Substitutions in an antibody Fv modelled against a Rhodococcus ATP-binding protein

The target is an ATP-binding protein from Rhodococcus, or possibly one domain of it.

Target sequence: MLTITTGLPGAGKTTFARAWVATDPQRRARVNRDDLRAMLFDAHGVLDPEQEDAVTAIERAAVANLLGVGMDVIVDATHLTDARRAVWTELAAVMGHDVVTHVIDTPVEECIRRDAARGAAGGRCVGADVITALDEKRRLAALDRG

Starting Fv, numbered sequentially along each of VH and VL: VH: EVQLQESGPSLVKPSQTLSLTCSVTGDTLTSYIWSWIRKFPGNKLEYMGYIIFNGRTNYHPSLKSRISITRDTSKNQHYLQLSSVTTEDTATYYCANNLPEYWGEGTLVTVSA VL: DIVLTQSPATLSVTPGDSVSLSCRASQSVSASLHWYQQKSHESPRLLIKYAEELNSGIPSRFSGSGSGTDFTLSINSVETEDFGMYFCQQNYKRDSTFGGGTKLEIK

Backbone model:
């Protein structure tokens, strides 16, 4: 089974995904792009294009291999556009699975507060302006462009 | 980087089986889908089917009775077999990975008496 | 099968012109639509993946847009090396198909 989260930065996707794995840790795995950046390159936020390509390739390979050995997998990321979700729909279909999308609909103001707190604790900080822009773009989603 | 190279006969007689090999080199760590695609005279492309890293296959419905895609992981090779060929199977045959992301150089196979 | 209809079939332009190529799907493919270039005697080259994402190593004059059924490949200021065939491809779920192609040729 492939599950993907969707929600604004700071919405609580990682908290949900970690709890979901903890329910059955022998059969459930979490893949998170920010953790891959930190693990591979000791970095927060967006990397150089070649490094971002490597992270993308490893993220997809990790999900494919985990599904292939019979694990249930959650991909913990924002997934706010059709293009970002289509990657996982395609991979799941090839592996013989559907994608389940888990929506985390935390209010924008709470997302901004949580994002700032995460940044102050040494984690990734996306910033209030970016989160607000993503929320507005999401609300105007009559446009199917990623 | 992944490099793919097709090999096999360039001429096949009608009713025979077309057999092609795809040899893969380079970094295949992130390649998990291996596909065959052909281009007919007149620039029409057809996605024939694929095999994934665990051996599962999917074939275009129009080819399902005639096509077989297999692999030998120890040689890093994938194989296409297309049985009962006709002149309508004359095409350039490509192997590819994933989306496709990388394509082989292609090999022209002519089916004629 | 999901049918991809490309238009126009042929587009004659002068280097420096900006152009748009259309791909229309017979049913929604979400953003699972990709664009390829194939020059004479060459293999196809991936230009745009997932409707809008520029593939590594592709010049920024190429861009893509769309979702669902209507997709566009744009070339801003065509260069002489851009002439050739352009194909769209969908891989929504398991069954992949290609469009019929657009030939971009010098006027």
């Amino acid at each position: 089974m492939l599950t993907i989260t969707t929600g604004l930065p700071g919405a609580g996707k990682t908290t949900f995904a970690r709890a979901w794995v903890a329910t059955d840790p022998q059969r459930r795995a979490r893949v998170n792009r920010d953790d891959l950046r930190a693990m591979l390159f000791d970095a927060h936020g967006v990397l150089d294009p070649e490094q971002e390509d490597a992270v993308t390739a490893i993220e997809r390979a990790a999900v494919a291999n985990l599904l292939g050995v019979g694990m249930d997998v959650i991909v913990d990321a924002t997934h706010l556009t059709d293009a970002r979700r289509a990657v996982w729909t395609e991979l799941a279909a090839v592996m013989g699975h559907d994608v389940v999308t888990h929506v985390i609909d935390t209010p924008v103001e709470e997302c901004i507060r949580r994002d700032a707190a995460r940044g102050a604790a040494g984690g990734r900080c996306v910033g209030a302006d970016v989160i607000t822009a993503l929320d507005e773009k999401r609300r105007l989603a009559a446009l199917d462009r990623g | 980087e992944v490099q793919l190279q097709e090999s096999g006969p360039s001429l096949v007689k009608p009713s025979q089986t077309l057999s092609l090999t795809c040899s893969v080199t380079g970094d295949t760590l992130t390649s998990y889908i291996w596909s065959w695609i052909r281009k007919f005279p007149g620039n029409k492309l057809e996605y024939m089917g694929y095999i994934i890293f665990n051996g599962r296959t999917n074939y275009h419905p129009s080819l399902k009775s005639r096509i077989s895609i297999t692999r030998d992981t120890s040689k890093n090779q994938h194989y296409l077999q297309l049985s009962s060929v006709t002149t309508e199977d004359t095409a350039t045959y490509y192997c590819a990975n994933n989306l496709p992301e990388y394509w082989g150089e292609g090999t022209l196979v002519t089916v004629s008496a | 099968d999901i049918v991809l209809t490309q238009s126009p079939a042929t587009l004659s332009v002068t280097p420096g012109d900006s152009v748009s190529l259309s791909c229309r799907a017979s049913q929604s493919v979400s953003a699972s639509l990709h664009w390829y270039q194939q020059k004479s005697h060459e293999s196809p080259r991936l230009l745009i993946k997932y409707a809008e994402e520029l593939n590594s190593g592709i010049p920024s004059r190429f861009s893509g847009s769309g979702s669902g059924t209507d997709f566009t490949l744009s070339i801003n200021s065509v260069e002489t090396e851009d002439f050739g065939m352009y194909f769209c491809q969908q891989n929504y779920k398991r069954d992949s198909t290609f469009g019929g192609g657009t030939k971009l040729e010098i006027k």

All structures and binding outcomes described here are computational predictions, and none has been measured.

Step 1. The binder is altered by VH I52E/VL Y50M. VH I52, in CDR-H2, rests against target M95, while VL Y50, in CDR-L2, covers target A83, A86, V87 and E90 and hydrogen bonds to E90. The predicted grip is greatly loosened, and the starting Fv remains the working design. The variant cannot be placed reliably. A charge beside methionine and the loss of a broad aromatic face could each be responsible.

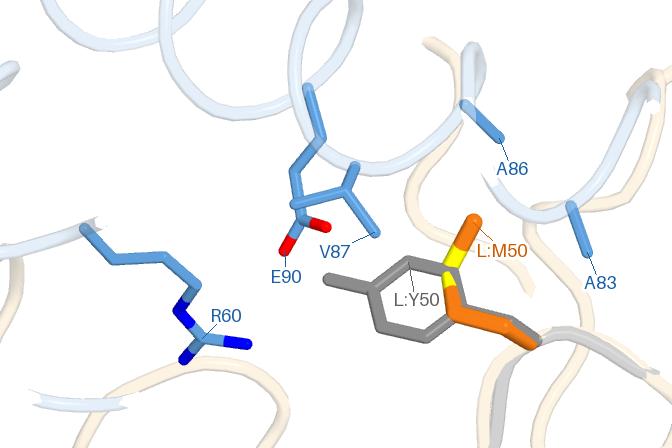
VL Y50M laid onto the earlier pose, with the old side chain gray, the new one orange and target R60, A83, A86, V87 and E90 blue. Dashes in these pictures mark polar contacts in a single prediction; the text follows the consensus of the predictions, so the two can differ.

Step 2. VL A31M/S56N replaces a CDR-L1 alanine lying against target D82 and A83 and a CDR-L2 serine hydrogen bonded to target D53. For predicted binding, the pair is very harmful and is discarded. No dependable pose emerges, so the contacts cannot show which substitution is at fault.

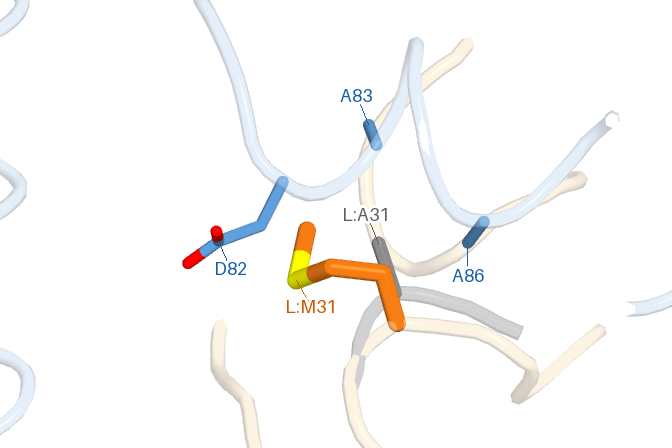
VL A31M with target D82, A83 and A86.

Step 3. In VH Y50P/VL S32R, the CDR-H2 tyrosine being replaced leans on target V94, and the CDR-L1 serine grazes target A86. The complex is predicted to be far looser than with the working design, which stands. Its geometry is uncertain. Proline may distort the VH strand as well as removing the ring, and arginine may be too long for the serine's place.

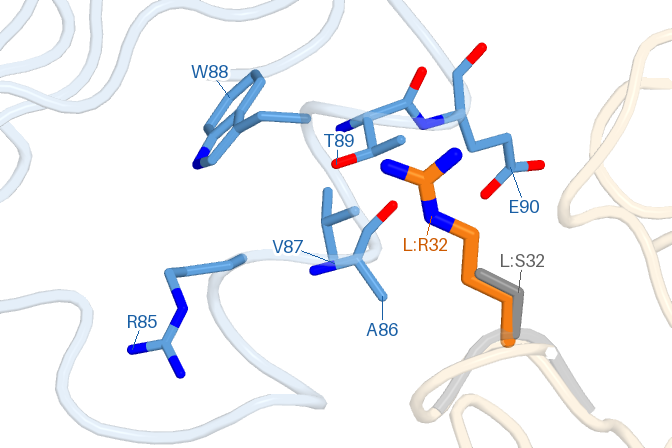
VL S32R laid onto the earlier pose, with target R85 through E90.

Step 4. VH I33V/I52L changes two isoleucines, the first in CDR-H1 against target V94 and the second against target M95. Per the model, the pair probably boosts affinity, and it enters the working design. VH V33 keeps its contact, and VH L52 reaches both V94 and M95. VH Y50 gains a hydrogen bond to the target backbone at V94, while VL S32 now contacts and hydrogen bonds to target E90, which loses its bond to VL Y50. The reshaped aliphatic pair seems to seat this hydrophobic patch better, though the credit cannot be divided.

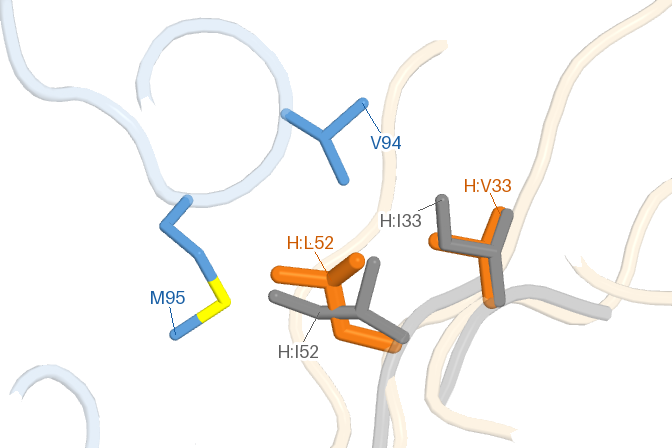
VH I52L and I33V with target V94 and M95.

Step 5. VH T30W/F53Y alters a CDR-H1 threonine touching target A57 and a CDR-H2 phenylalanine lying across target A64, N65 and M95. In the modelled complex, the variant binds far less favorably than the working design and is dropped. No trustworthy arrangement is found. Tryptophan may crowd the helix at target A57, or the added hydroxyl may sit poorly in a largely nonpolar site.

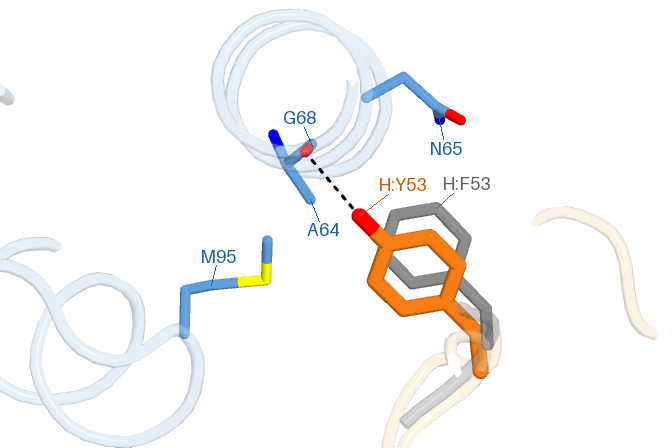
VH F53Y with target A64, N65, G68 and M95.

Step 6. VH N58Y/VL V29I concerns residues in CDR-H2 and CDR-L1 that have no consistent contact with the target. When the pair is introduced, predicted binding improves, and both substitutions are carried forward. Neither new residue makes steady contact either, so any explanation, such as better support for the loops, is conjecture.

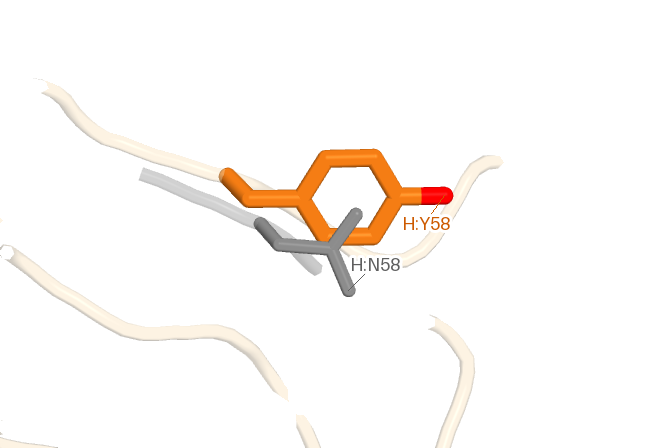
VH N58Y, with no target residue close enough to be drawn.

Step 7. The binder is altered by VH L52F/VL R94K. The leucine sits against target M95, and the CDR-L3 arginine only brushes target A93, V94 and G96. The computed grip is sharply loosened, so the working design is unchanged. The variant has no reliable pose. Since lysine preserves the charge of a marginal residue, a rigid ring fitting badly at VH 52 is the likelier cause, although it is not tested alone.

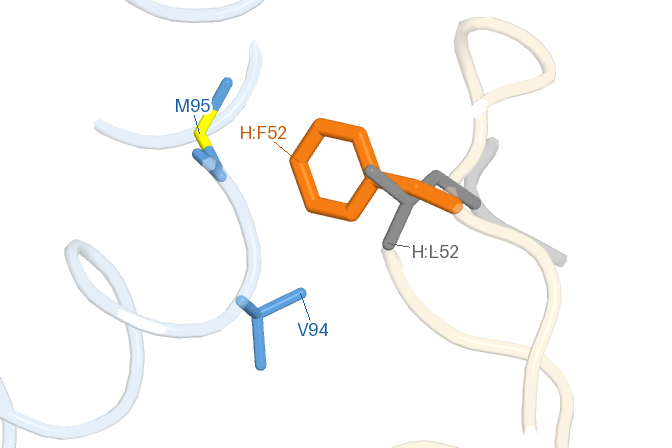
VH L52F with target V94 and M95.

Step 8. VH Y32L/VL N91G replaces a CDR-H1 tyrosine contacting target A64 and L91 and a CDR-L3 asparagine that lies against and hydrogen bonds to target E90. For predicted binding, the pair is beneficial and joins the working design. VH L32 now meets target R60 and A64, and VL G91 scarcely reaches E90. Removing the asparagine may give the glutamate room among its other partners, while leucine suits alanine and the aliphatic stem of arginine. Either could supply the gain.

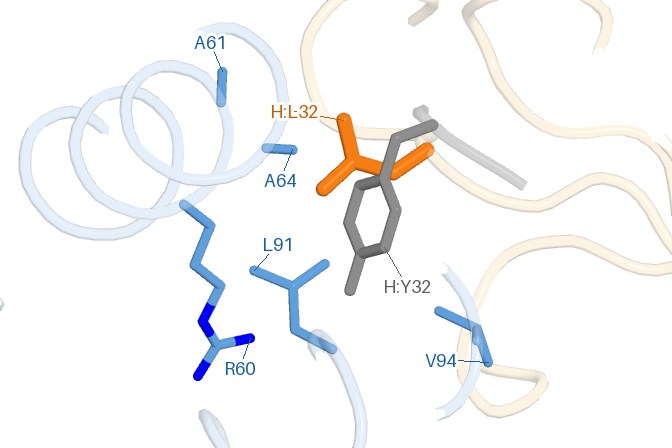
VH Y32L with target R60, A61, A64, L91 and V94.

Step 9. VL S30N/S32R changes two CDR-L1 serines, the first skimming target D82 and the second held against target E90 with a hydrogen bond. The complex is expected to be much looser, and the pair is rejected. The variant again lacks a credible pose. VL S32R features in both this loss and that of step 3, suggesting that the space by E90 suits a short hydrogen bond donor better than a long side chain of complementary charge.

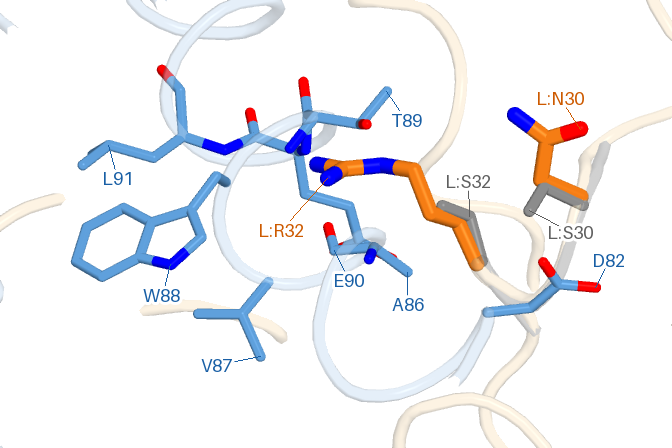
VL S32R and S30N laid onto the earlier pose, with target D82 and A86 through L91.

Step 10. VH L32V/VL E53Y acts on the leucine against target R60 and A64 and on a CDR-L2 glutamate forming a salt bridge with target R84. Per the model, the pair probably leaves affinity about the same, and it is not adopted. Valine keeps both contacts, while tyrosine lies against target A83 and R84 and hydrogen bonds to the latter. VH E101 gains a salt bridge to target R60, and framework VL S67 settles against target D82. These gains may offset the lost charge pair.

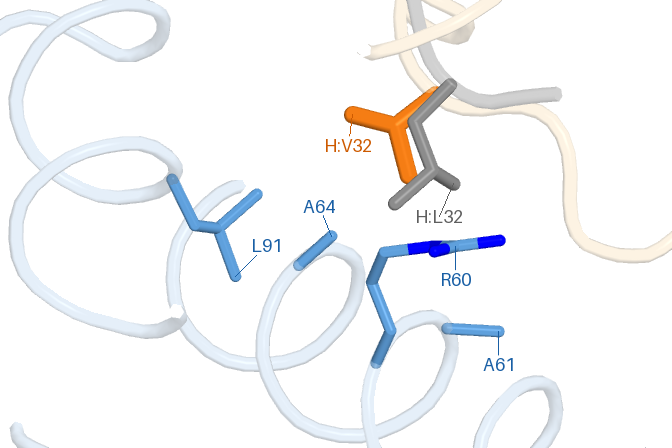
VH L32V with target R60, A61, A64 and L91.

Step 11. VL A31S/Y50N replaces the alanine beside target D82 and A83 and the tyrosine spanning target A83, A86, V87 and E90. In the modelled complex, the variant binds less favorably and is set aside. Serine retains the alanine's contacts, but asparagine reaches only A83 and A86, and VL S32 loses its hydrogen bond to E90. Reduced coverage of this helix is the likely cost.

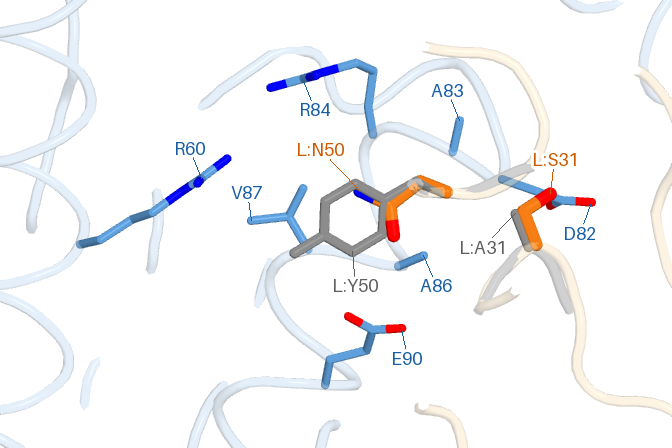
VL Y50N and A31S with target R60, D82, A83, R84, A86, V87 and E90.

Step 12. VH L52I/VL G91N restores two starting residues, replacing the leucine that now contacts target V94 and M95 and the glycine at the fringe of target E90. When the pair is introduced, predicted binding declines steeply, so the working design is retained. Isoleucine touches M95 alone, asparagine presses on E90, and VL Y50 regains its hydrogen bond to E90. That bond evidently does not compensate, and leucine, glycine or both probably contribute to the earlier gains.

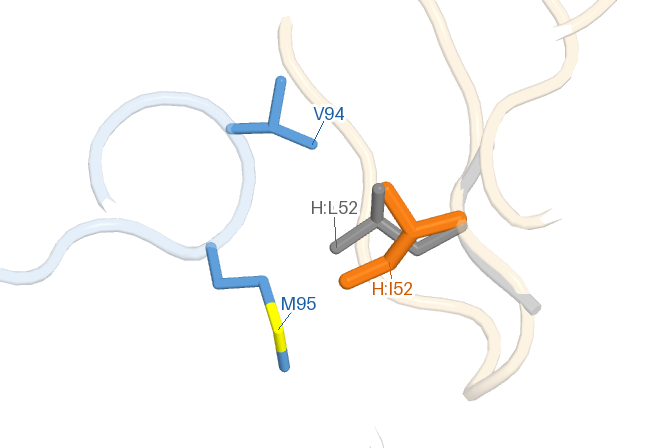
VH L52I with target V94 and M95.

Step 13. The binder is altered by VL L33D/Y92F. The CDR-L1 leucine has only a glancing contact with target E90, and the CDR-L3 tyrosine rests on target T89. The predicted grip stays much as it was, and neither substitution is kept. Aspartate makes no lasting target contact, while phenylalanine still meets T89, implying that the ring serves there without its hydroxyl.

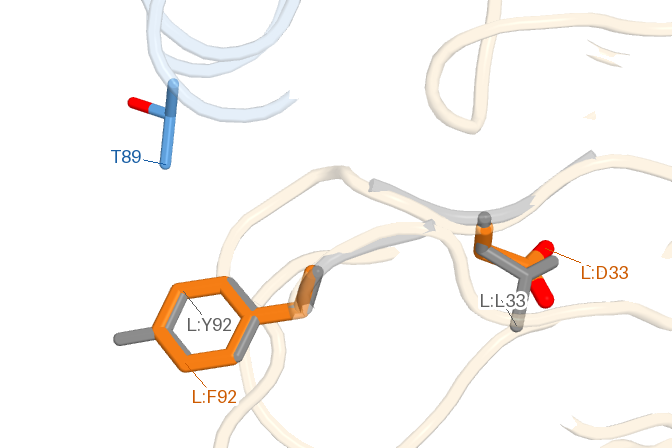
VL Y92F and L33D with target T89.

Step 14. VL A31Y/Y50L returns to the alanine at target D82 and A83 and the tyrosine over target A83, A86, V87 and E90. For computed binding, the pair is harmful and is not retained. VL Y31 keeps the alanine's partners, but VL L50 misses A83. Also lost are the contact of VL E52 with target A83, the salt bridge of VL E53 with target R84 and the hydrogen bond of VL S67 with target D82. Added bulk at VL 31, lost reach at VL 50 or both may shift this edge of the interface.

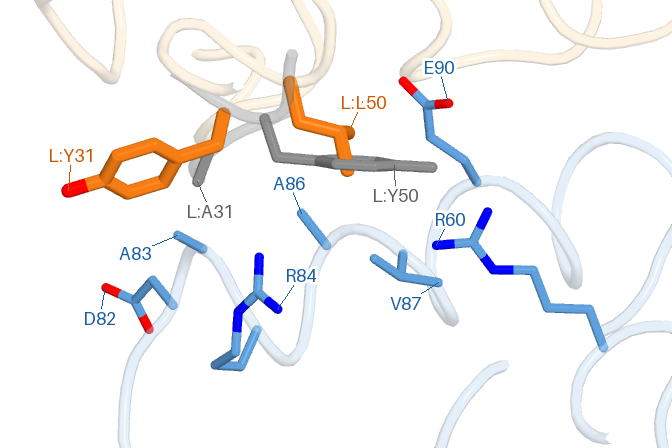
VL Y50L and A31Y with target R60, D82, A83, R84, A86, V87 and E90.

Step 15. VH Y50R/L52E replaces the tyrosine that contacts target V94 and hydrogen bonds to its backbone, together with the leucine covering target V94 and M95. The complex is predicted to be far looser, and the working design stands. Arginine hardly reaches V94 and lacks the backbone bond, and glutamate keeps V94 but loses M95, although VL S67 gains contact with target D82. Charged groups probably pay a desolvation cost that this nonpolar patch cannot repay.

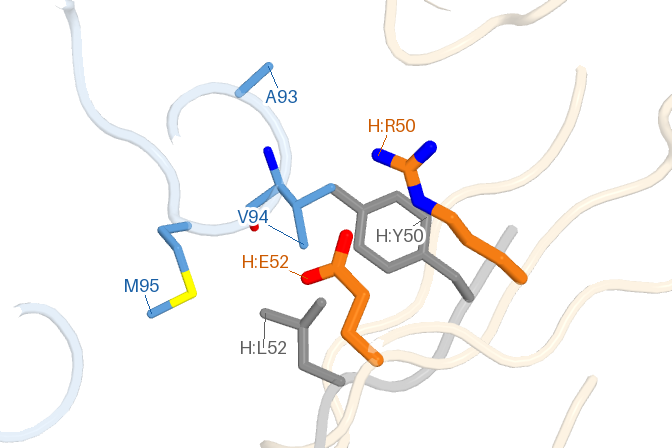
VH Y50R and L52E with target A93, V94 and M95.

Step 16. VH L32F/Y58N changes the leucine against target R60 and A64 and a tyrosine with no steady target contact. Per the model, the pair probably has little effect on affinity, and it is not carried forward. Phenylalanine adds target A61 to the leucine's contacts, while asparagine also makes no steady contact. Unless the two effects cancel, VH 32 tolerates varied hydrophobic shapes and VH Y58 contributes little.

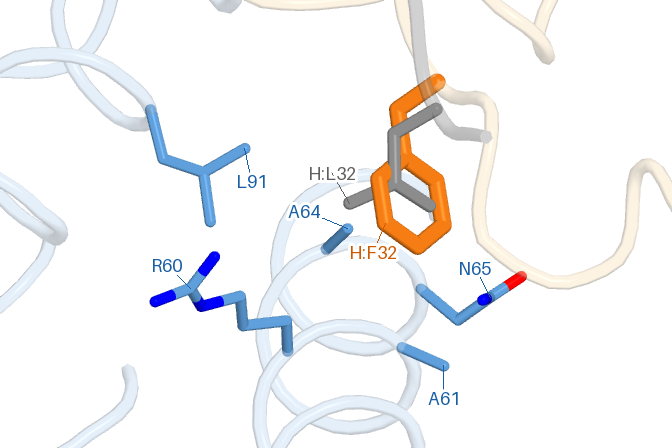
VH L32F with target R60, A61, A64, N65 and L91.

Step 17. VH F53W/N54D alters the phenylalanine across target A64, N65 and M95 and a neighboring CDR-H2 asparagine that just reaches target G68. In the modelled complex, the variant binds about as favorably as the working design, which is kept. Tryptophan preserves all three contacts and adds a hydrogen bond to N65, while aspartate has no stable target partner. The site apparently accepts a larger ring, so size at VH 53 is unlikely to explain step 5.

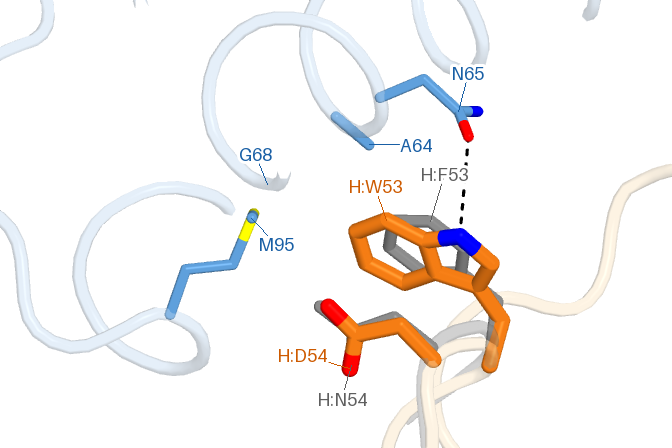
VH F53W and N54D with target A64, N65, G68 and M95.

The best design overall is the one reached at step 8, carrying VH Y32L/I33V/I52L/N58Y and VL V29I/N91G. Its interface is modelled with confidence, and it is predicted to bind far better than the starting Fv.

Final sequence: VH: EVQLQESGPSLVKPSQTLSLTCSVTGDTLTSLVWSWIRKFPGNKLEYMGYILFNGRTYYHPSLKSRISITRDTSKNQHYLQLSSVTTEDTATYYCANNLPEYWGEGTLVTVSA VL: DIVLTQSPATLSVTPGDSVSLSCRASQSISASLHWYQQKSHESPRLLIKYAEELNSGIPSRFSGSGSGTDFTLSINSVETEDFGMYFCQQGYKRDSTFGGGTKLEIK

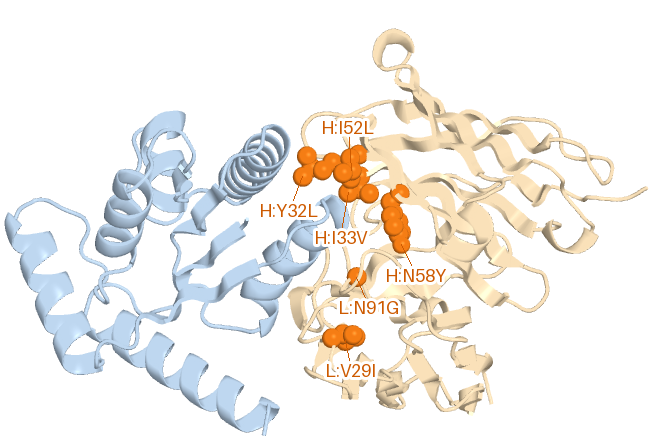
The whole final complex, with the target pale blue, the binder pale orange and side chains that differ from the start as orange spheres.

Although every substitution is tested in a pair, the predictions favor a consistent treatment of this helical surface. Target V94 and M95 call for fitted, uncharged side chains: valine at VH 33, tyrosine at VH 50 with its backbone hydrogen bond, and leucine at VH 52. Target A64, N65 and M95 accept phenylalanine or tryptophan at VH 53, and target R60 and A64 accept leucine, valine or phenylalanine at VH 32.

On the VL side, the predictions favor tyrosine at VL 50 to span target A83 through E90 and a ring at VL 92 against target T89. Target E90 appears best served by hydrogen bonds from VL S32 and H34, with glycine leaving room at VL 91. At the edge, VL A31 and S67 meet target D82, and either glutamate or tyrosine at VL 53 engages target R84. The predictions disfavor variants with charge or proline at VH 50, glutamate or phenylalanine at VH 52, arginine at VL 32, or a nonaromatic residue at VL 50.